# Tuning an antibody against a Verrucomicrobiales lipoprotein

The surface this antibody covers, on a lipoprotein from Verrucomicrobiales, is a stretch of strand mixing glutamates with valines, bordered by loops that carry a proline and several lysines.

Target sequence: MLRLLASLTVCLTLAGCLGSECVNEVSEVLESPDGTKKIVVFSRNCGATTGFNTQASIIETKQKLPDAGGNAFVVDKGTAKVSWKKDGGVAVVFDRGVRVFKKEPAVSGVAIEYREE

Starting antibody Fv: VH: DVQLQESGPSLVKPSQTLSLTCSVTGDSIDNQPWSWIRKFPGNRLEYMGYVNVLDKPHYNPSLKSRISITRDTSKNQYYLDLNSVTTEDTATYYCANRNGVYWGQGTLVTVSA VL: DIVLTQSPATLSVTPGNSVSLSCRASQSIDYELHWYQQKSHESPRLLIKYNKNRASGIPSRFRGRGRGTRFRLSINSVETEDFGMYFCQQGGEPLRTFGGGTKLEIK

Backbone model:
Amino acid sequence: MLRLLASLTVCLTLAGCLGSECVNEVSEVLESPDGTKKIVVFSRNCGATTGFNTQASIIETKQKLPDAGGNAFVVDKGTAKVSWKKDGGVAVVFDRGVRVFKKEPAVSGVAIEYREE
Amino acid sequence: DVQLQESGPSLVKPSQTLSLTCSVTGDSIDNQPWSWIRKFPGNRLEYMGYVNVLDKPHYNPSLKSRISITRDTSKNQYYLDLNSVTTEDTATYYCANRNGVYWGQGTLVTVSA
Amino acid sequence: DIVLTQSPATLSVTPGNSVSLSCRASQSIDYELHWYQQKSHESPRLLIKYNKNRASGIPSRFRGRGRGTRFRLSINSVETEDFGMYFCQQGGEPLRTFGGGTKLEIK
Repeated sequence: MLRLLASLTVCLTLAGCLGSECVNEVSEVLESPDGTKKIVVFSRNCGATTGFNTQASIIETKQKLPDAGGNAFVVDKGTAKVSWKKDGGVAVVFDRGVRVFKKEPAVSGVAIEYREE
Repeated sequence: DVQLQESGPSLVKPSQTLSLTCSVTGDSIDNQPWSWIRKFPGNRLEYMGYVNVLDKPHYNPSLKSRISITRDTSKNQYYLDLNSVTTEDTATYYCANRNGVYWGQGTLVTVSA
Repeated sequence: DIVLTQSPATLSVTPGNSVSLSCRASQSIDYELHWYQQKSHESPRLLIKYNKNRASGIPSRFRGRGRGTRFRLSINSVETEDFGMYFCQQGGEPLRTFGGGTKLEIK
């Protein structure tokens, strides 16, 4: 009786594995003027409902990108162009209309300027 | 639009210094790192090194005793000097930005007695 | 030093068919792999950056895949303009290196 109930039970236990599988897909890496830091621009896909997003982390040049969300900014509904200024700060230009989830004014002593265009 | 142009001698004698210039138009060399790459006969590419916006060079370890990469921001040029060349330095030399988006046309340098 | 080994050295294909080119790194380079095309008498052209991201103006028939030590460049429906040399490059620290190249030629 009710092999459908056993199938539903198995599906429910397998469903508990969703939502924790995220993959960072890097699109750009820019080294700081002095070579000690880098900004890594990426998207983070966390399963079937993940839409397009653009994130960035500022980390040490020799550090691997952590399996985590961006430490500098997280946006969707558009992309970002990033650059290092000669003074060691970062400039970020978002597409007009992005939705912002995180927008830090500084990371690890690196000042970040944001604008939309 | 960014353009790069290599210039320098096409023939260099063994033991001499190979000196090349890259002239950059369409952007300031202060805005990003710039590199030198060479292609040997037989289609092998070698990354020689780059210089960053603070004039700090980064060299291929196999060349580190012979290579110098420098900049002149007033002329918007950067340079390759490779000392003590041998016939094994015969190659096409390219300038490029560090991330490989912009390349010069390349210049063949032959090292021959 | 990180050594990149490309295979095959030569790949013959009839236009319209699809191919896949291999690049193997001697140690993990994560996502720090780039692909270049060089046609006869031309400068190298950046195709794919950071394993999967097509450079500006690169047709969608070029696709990169892989992670860690094993990477592939796929070309769907090869066009006559695609024949030439293909190089992988690792862009990690402290210095970039190139693979030995794969020659894509007409069958």

H: and L: mark the antibody's heavy and light chains, and unprefixed residues belong to the target. Numbering is sequential along each chain. All structures and changes in binding are computed predictions, unconfirmed by measurement. Each step makes swaps in the incumbent, the best design so far, which stays unless improved upon.

## Step 1: H:Y50->K/L:N53->F

What do lysine in CDR-H2 and phenylalanine in CDR-L2 do?

Result: The modelled interface deteriorates. In the incumbent, H:Y50 hydrogen-bonds to E31, while L:N53 bonds to the V26 backbone and rests against S27. Phenylalanine's side chain cannot form that bond, but the variant's placement is too uncertain to reveal new contacts.

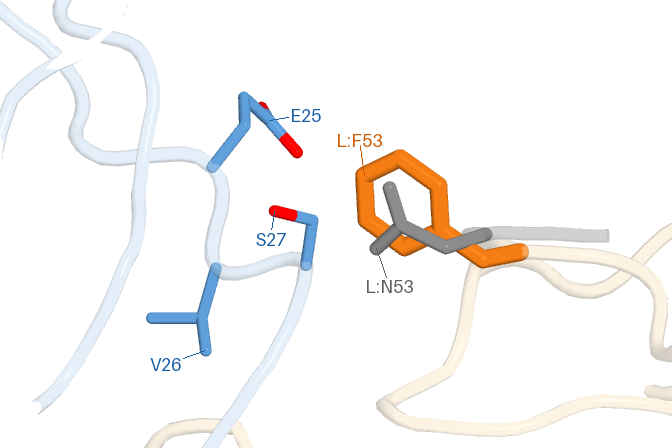
L:N53->F beside E25, V26 and S27, with the old side chain gray, the new one orange and target residues blue. Throughout, dashed lines are the polar contacts of just the one model drawn; some don't hold up in repeat predictions, and the text doesn't count them.

## Step 2: L:Y50->T/L:N53->L

How does CDR-L2 fare with threonine and leucine?

Result: The pair is predicted to diminish binding sharply. L:Y50 lies along V26, S27, E28 and V29 and hydrogen-bonds to the V29 backbone. No reliable complex emerges, though threonine is probably too short to cover that stretch.

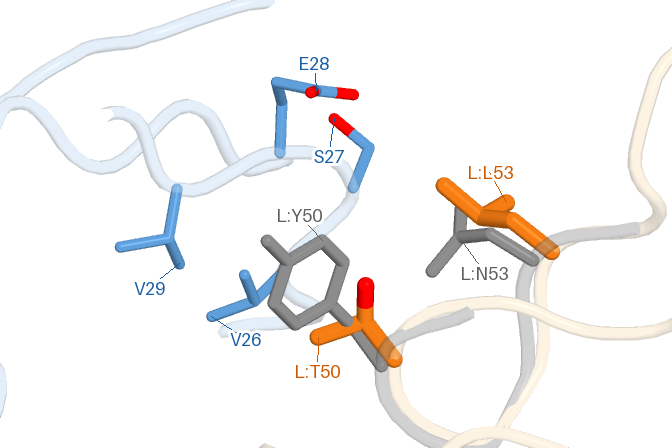
L:Y50->T/L:N53->L laid onto the incumbent's pose, beside V26 through V29.

## Step 3: H:L54->Y/L:N53->K

What if CDR-H2 gains a tyrosine and CDR-L2 a lysine?

Result: This is computed to be highly unfavorable. A larger ring replaces the leucine nestled against P33 and D34, and a long cation replaces the asparagine bonded to V26. Their new contacts are unresolved, so neither can be singled out.

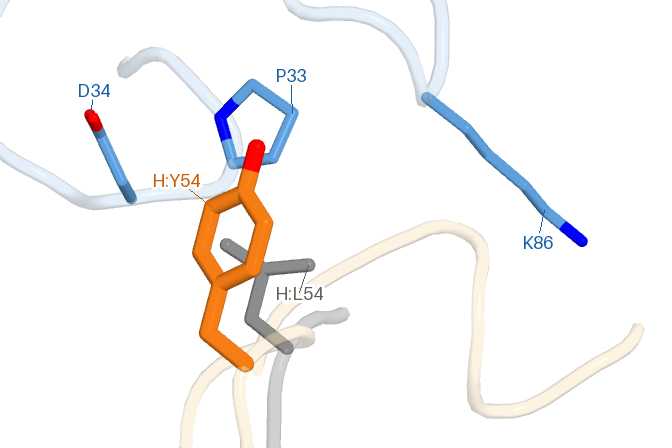
H:L54->Y with P33, D34 and K86.

## Step 4: L:Y50->Q/L:K52->T

Do two neutral polar side chains suit CDR-L2?

Result: They are predicted to impair binding severely. The swaps remove both the ring covering the strand and the salt bridge from L:K52 to E25. Either loss could matter, and the variant cannot be placed with confidence.

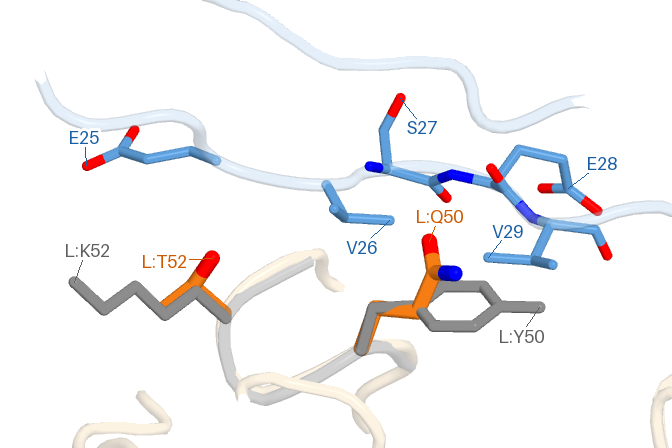
L:Y50->Q/L:K52->T overlaid on the incumbent's pose, with E25 through V29.

## Step 5: L:E32->W/L:Y50->M

What about tryptophan in CDR-L1 and methionine in CDR-L2?

Result: The modelled interface deteriorates greatly, leaving no dependable arrangement. The original L:E32 only grazes V29 and K38. Methionine is hydrophobic but lacks tyrosine's flat face and hydroxyl, which the strand may need.

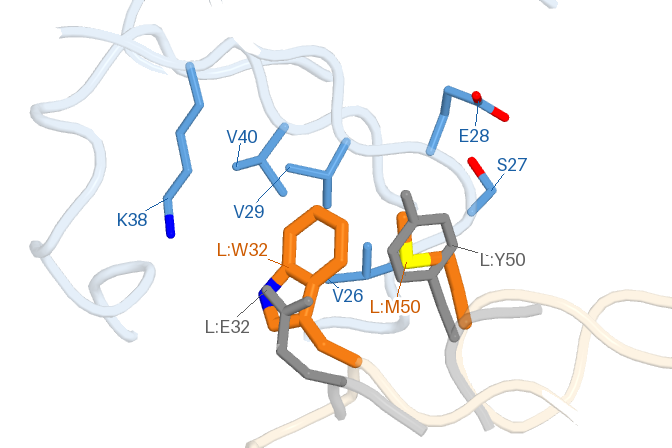
L:E32->W/L:Y50->M laid onto the incumbent's pose, near V26 through V29, K38 and V40.

## Step 6: H:N52->S/L:Y31->E

What follows from serine in CDR-H2 and glutamate in CDR-L1?

Result: The combination is predicted to be very damaging. H:N52 hydrogen-bonds to the P33 backbone, and L:Y31 leans on V26 and L65. The new geometry is unknown, but serine may fall short, and a charge plausibly suits that nonpolar patch poorly.

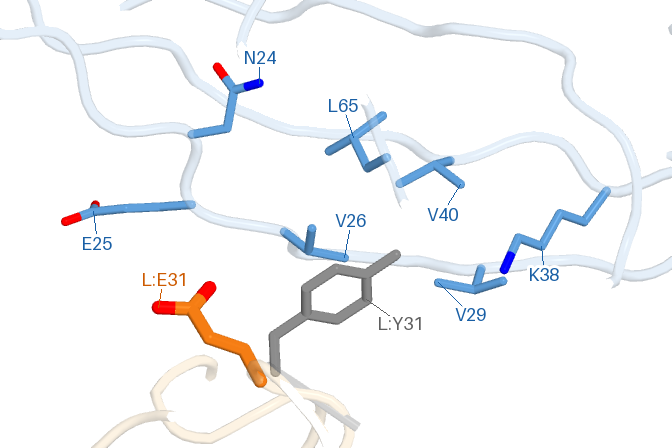
L:Y31->E superimposed on the incumbent's pose, with surroundings including N24, V26 and L65.

## Step 7: L:K52->T/L:G92->F

How does threonine in CDR-L2 combine with phenylalanine in CDR-L3?

Result: The modelled interface improves, and this becomes the incumbent. Where glycine has no stable contact, L:F92 packs against K62 and Q63. L:T52 gives up the E25 salt bridge and merely brushes V26, while L:N53 loses its V26 bond.

Elsewhere, L:D30 gains a hydrogen bond to the L65 backbone, and L:E32 gains packing against V29 and a salt bridge with K38. These gains seem to outweigh the losses, hinting that step 4 suffers mainly from losing L:Y50.

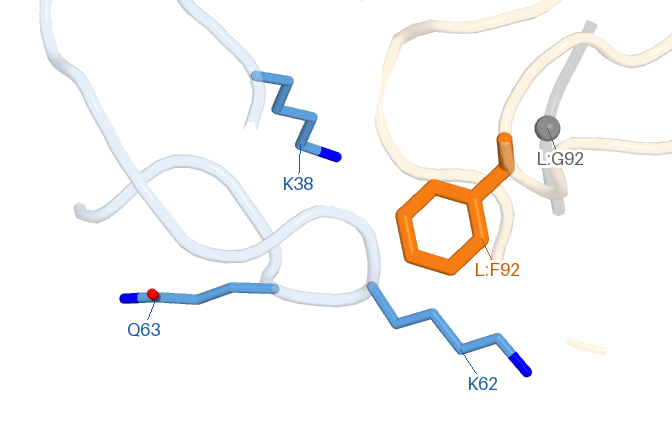
L:G92->F with K38, K62 and Q63.

## Step 8: L:N53->M/L:P94->W

What happens with methionine in CDR-L2 and tryptophan in CDR-L3?

Result: These swaps are predicted to diminish binding steeply. L:N53 now bonds to the S27 backbone, and L:P94 lightly touches E31 and T61. Losing that bond or proline's rigidity could be responsible, but there is no trustworthy structure to consult.

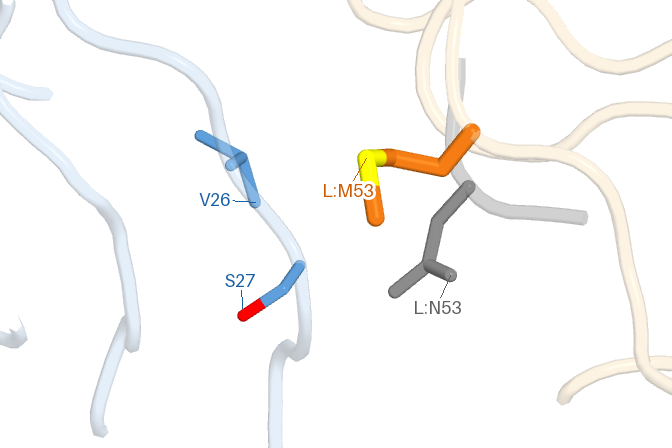
L:N53->M beside V26 and S27.

## Step 9: H:D30->G/L:N53->Q

What comes of glycine in CDR-H1 and a longer amide in CDR-L2?

Result: The change is computed to be strongly unfavorable. Glycine cannot keep the salt bridge from H:D30 to K86, and glutamine may overshoot the S27 backbone. How this variant sits remains unclear.

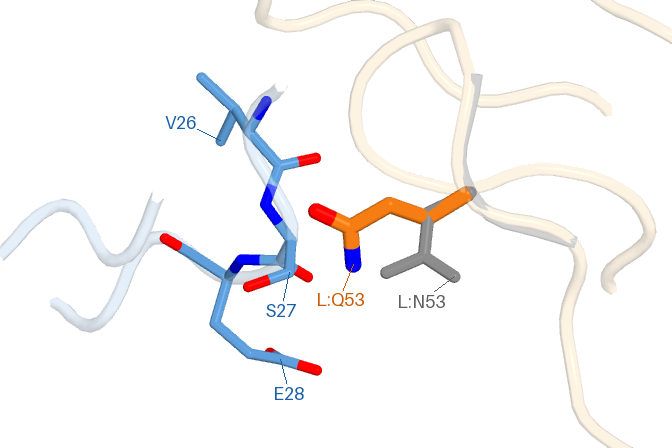
L:N53->Q overlaid on the incumbent's pose, beside V26, S27 and E28.

## Step 10: H:V53->G/L:L95->P

How do glycine in CDR-H2 and proline in CDR-L3 fare?

Result: They are predicted to impair binding. H:G53 loses valine's packing against P33 and only skims K86. Neither residue at L:95 holds a target contact, yet L:F92 leaves K62 and Q63, perhaps because proline reshapes the loop. New hydrogen bonds from H:K56 to the D34 backbone and L:Y31 to the N24 backbone apparently fail to compensate.

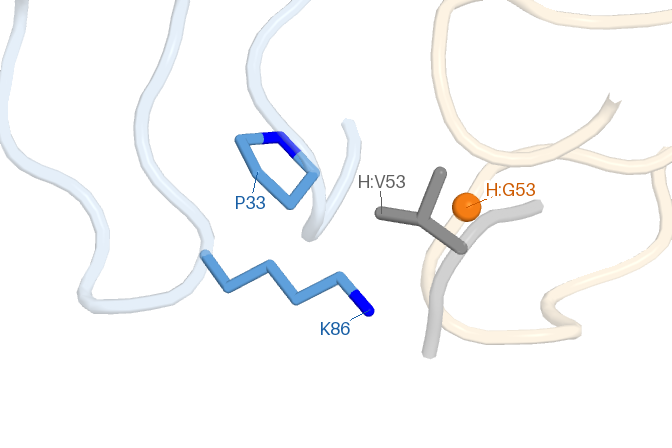
H:V53->G with P33 and K86.

## Step 11: L:Y31->F/L:E32->L

What if CDR-L1 becomes more hydrophobic?

Result: The modelled interface deteriorates severely. In the incumbent, L:Y31 covers N24, V26 and L65, while L:E32 meets V29 and pairs with K38. Removing the hydroxyl and the charge may cost polar complementarity, although the replacements' contacts cannot be established.

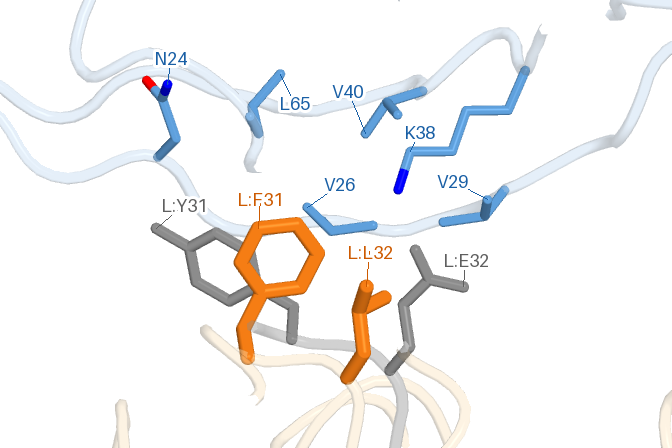
L:Y31->F/L:E32->L among N24, V26, V29, K38, V40 and L65.

## Step 12: L:Y31->A/L:Y50->K

What do alanine and lysine do in place of the CDR-L1 and CDR-L2 tyrosines?

Result: They are predicted to be highly damaging, and no convincing fit emerges. Alanine is probably too small to span V26 and L65. Lysine complements the strand's acidity but cannot reproduce a ring's broad packing.

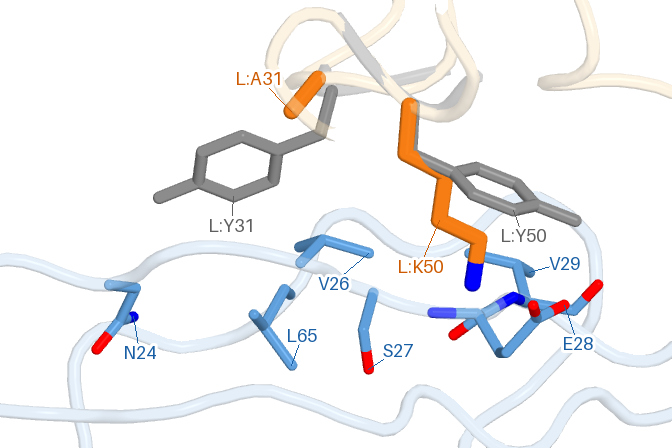
L:Y31->A/L:Y50->K laid onto the incumbent's pose, with N24, V26 through V29 and L65.

## Step 13: H:Y50->R/L:K49->Y

How about arginine in CDR-H2 and tyrosine in the light framework?

Result: The pair is predicted to impair binding greatly. H:Y50 bonds to E31, and L:K49 forms a salt bridge with E28. Arginine could in principle pair with E31, but the model is too uncertain to show it.

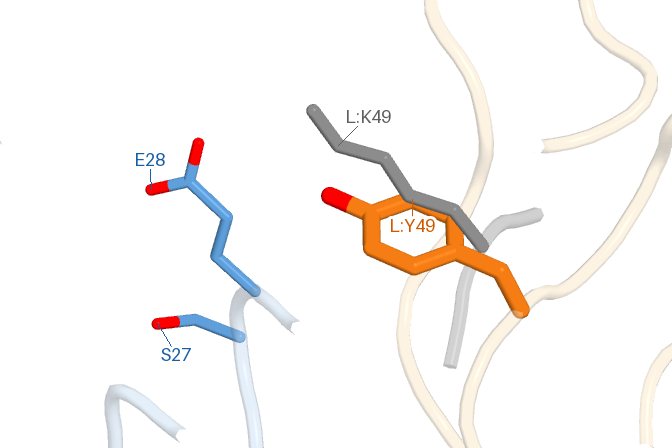
L:K49->Y beside S27 and E28.

## Step 14: H:N99->Q/L:N53->R

What do longer side chains in CDR-H3 and CDR-L2 bring?

Result: They are predicted to boost binding, and both are carried forward. H:Q99 hydrogen-bonds to the V29 backbone, where the shorter asparagine has no lasting contact. L:R53 trades the S27 backbone bond for packing against S27. Glutamine's reach and arginine's charge near an acidic strand may both help.

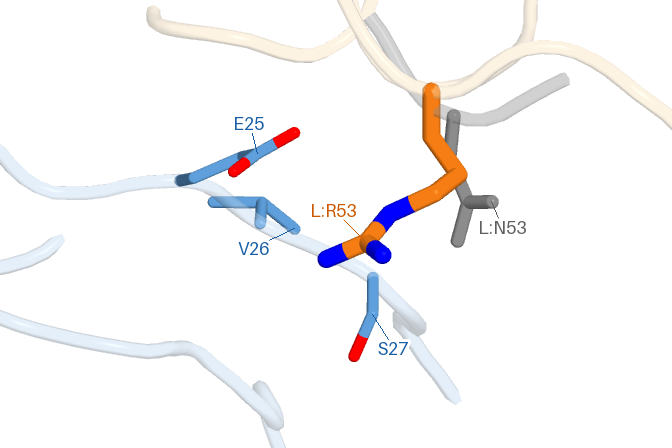
L:N53->R with E25, V26 and S27.

## Step 15: H:Y50->H/L:T52->N

Do histidine in CDR-H2 and asparagine in CDR-L2 suit the site?

Result: The swaps are computed to be unfavorable. H:H50 loses the E31 hydrogen bond, plausibly through shorter reach, and L:N52 loses threonine's faint touch on E25. A bond between L:Y31 and N24 also disappears.

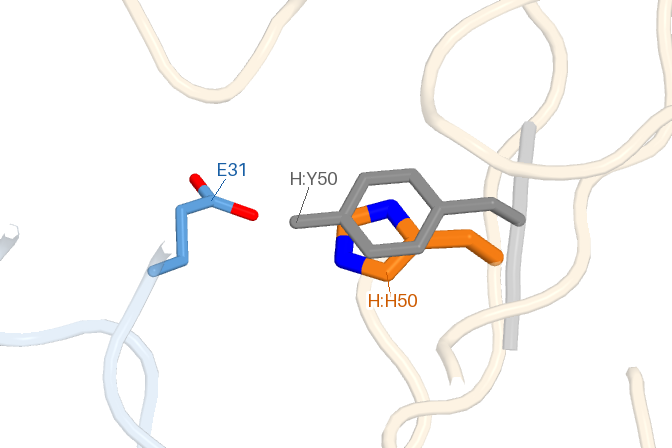
H:Y50->H with E31.

## Step 16: H:V101->E/L:N51->I

What follows from glutamate in CDR-H3 and isoleucine in CDR-L2?

Result: The pair is predicted to be advantageous and joins the incumbent. Neither position steadily touches the target before or after, and the salt bridge from L:K49 to E28 is lost. The contacts do not explain this gain.

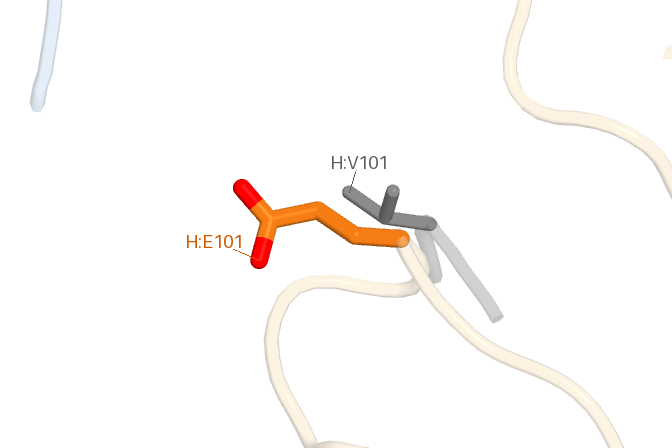
H:V101->E, with no target residue close enough to draw.

## Step 17: L:T52->S/L:E93->D

What if a side chain in CDR-L2 and another in CDR-L3 each lose a carbon?

Result: This is predicted to be tolerated, with about the same binding, so the incumbent stays. L:S52 drops threonine's hydrogen bond to E25. L:D93 forms a salt bridge with K62 that glutamate lacks, and L:P94 settles against T61. These changes may cancel.

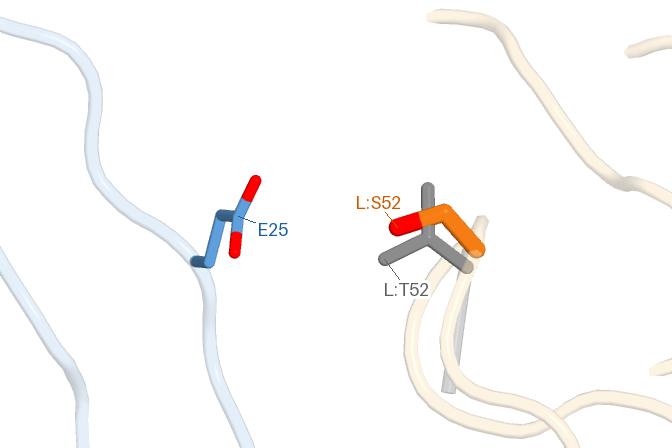
L:T52->S with E25.

## The final design

The best design comes from step 16 and is predicted to bind far better than the start. It carries H:N99->Q/H:V101->E/L:N51->I/L:K52->T/L:N53->R/L:G92->F.

Final sequence: VH: DVQLQESGPSLVKPSQTLSLTCSVTGDSIDNQPWSWIRKFPGNRLEYMGYVNVLDKPHYNPSLKSRISITRDTSKNQYYLDLNSVTTEDTATYYCANRQGEYWGQGTLVTVSA VL: DIVLTQSPATLSVTPGNSVSLSCRASQSIDYELHWYQQKSHESPRLLIKYITRRASGIPSRFRGRGRGTRFRLSINSVETEDFGMYFCQQGFEPLRTFGGGTKLEIK

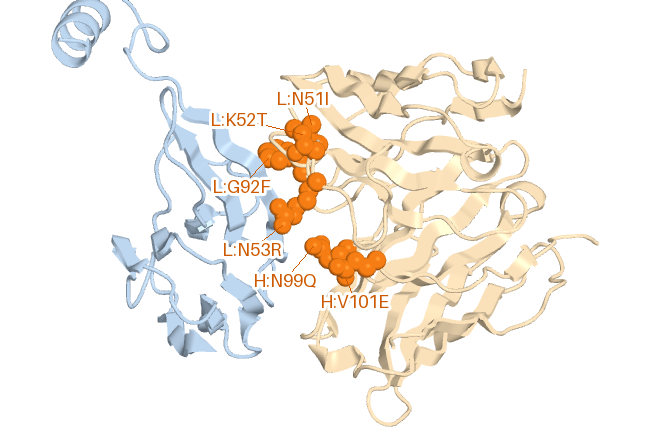
The final complex, with the target pale blue, the antibody pale orange and side chains differing from the start as orange spheres.

## What does this target want from a binder?

Because the swaps come in pairs, individual preferences are inferences. The predictions favor tyrosines along the strand: L:Y50 across V26 through V29, L:Y31 against N24, V26 and L65, and H:Y50 bonded to E31. They also favor glutamine at H:99 to reach the V29 backbone and arginine at L:53 beside S27.

Around this core, they favor acids facing lysines (H:D30 with K86, L:E32 with K38) and hydrophobic side chains against the loops (H:V53 and H:L54 on P33, L:F92 on Q63 and K64 in the final model). Polar H:N52 and L:D30 hold the loop backbones.

The models argue against replacing those tyrosines, even with positive charges near the target's glutamates, and against trimming contacting residues to glycine. The salt bridges to E25 and E28 appear more expendable than aromatic coverage of the strand.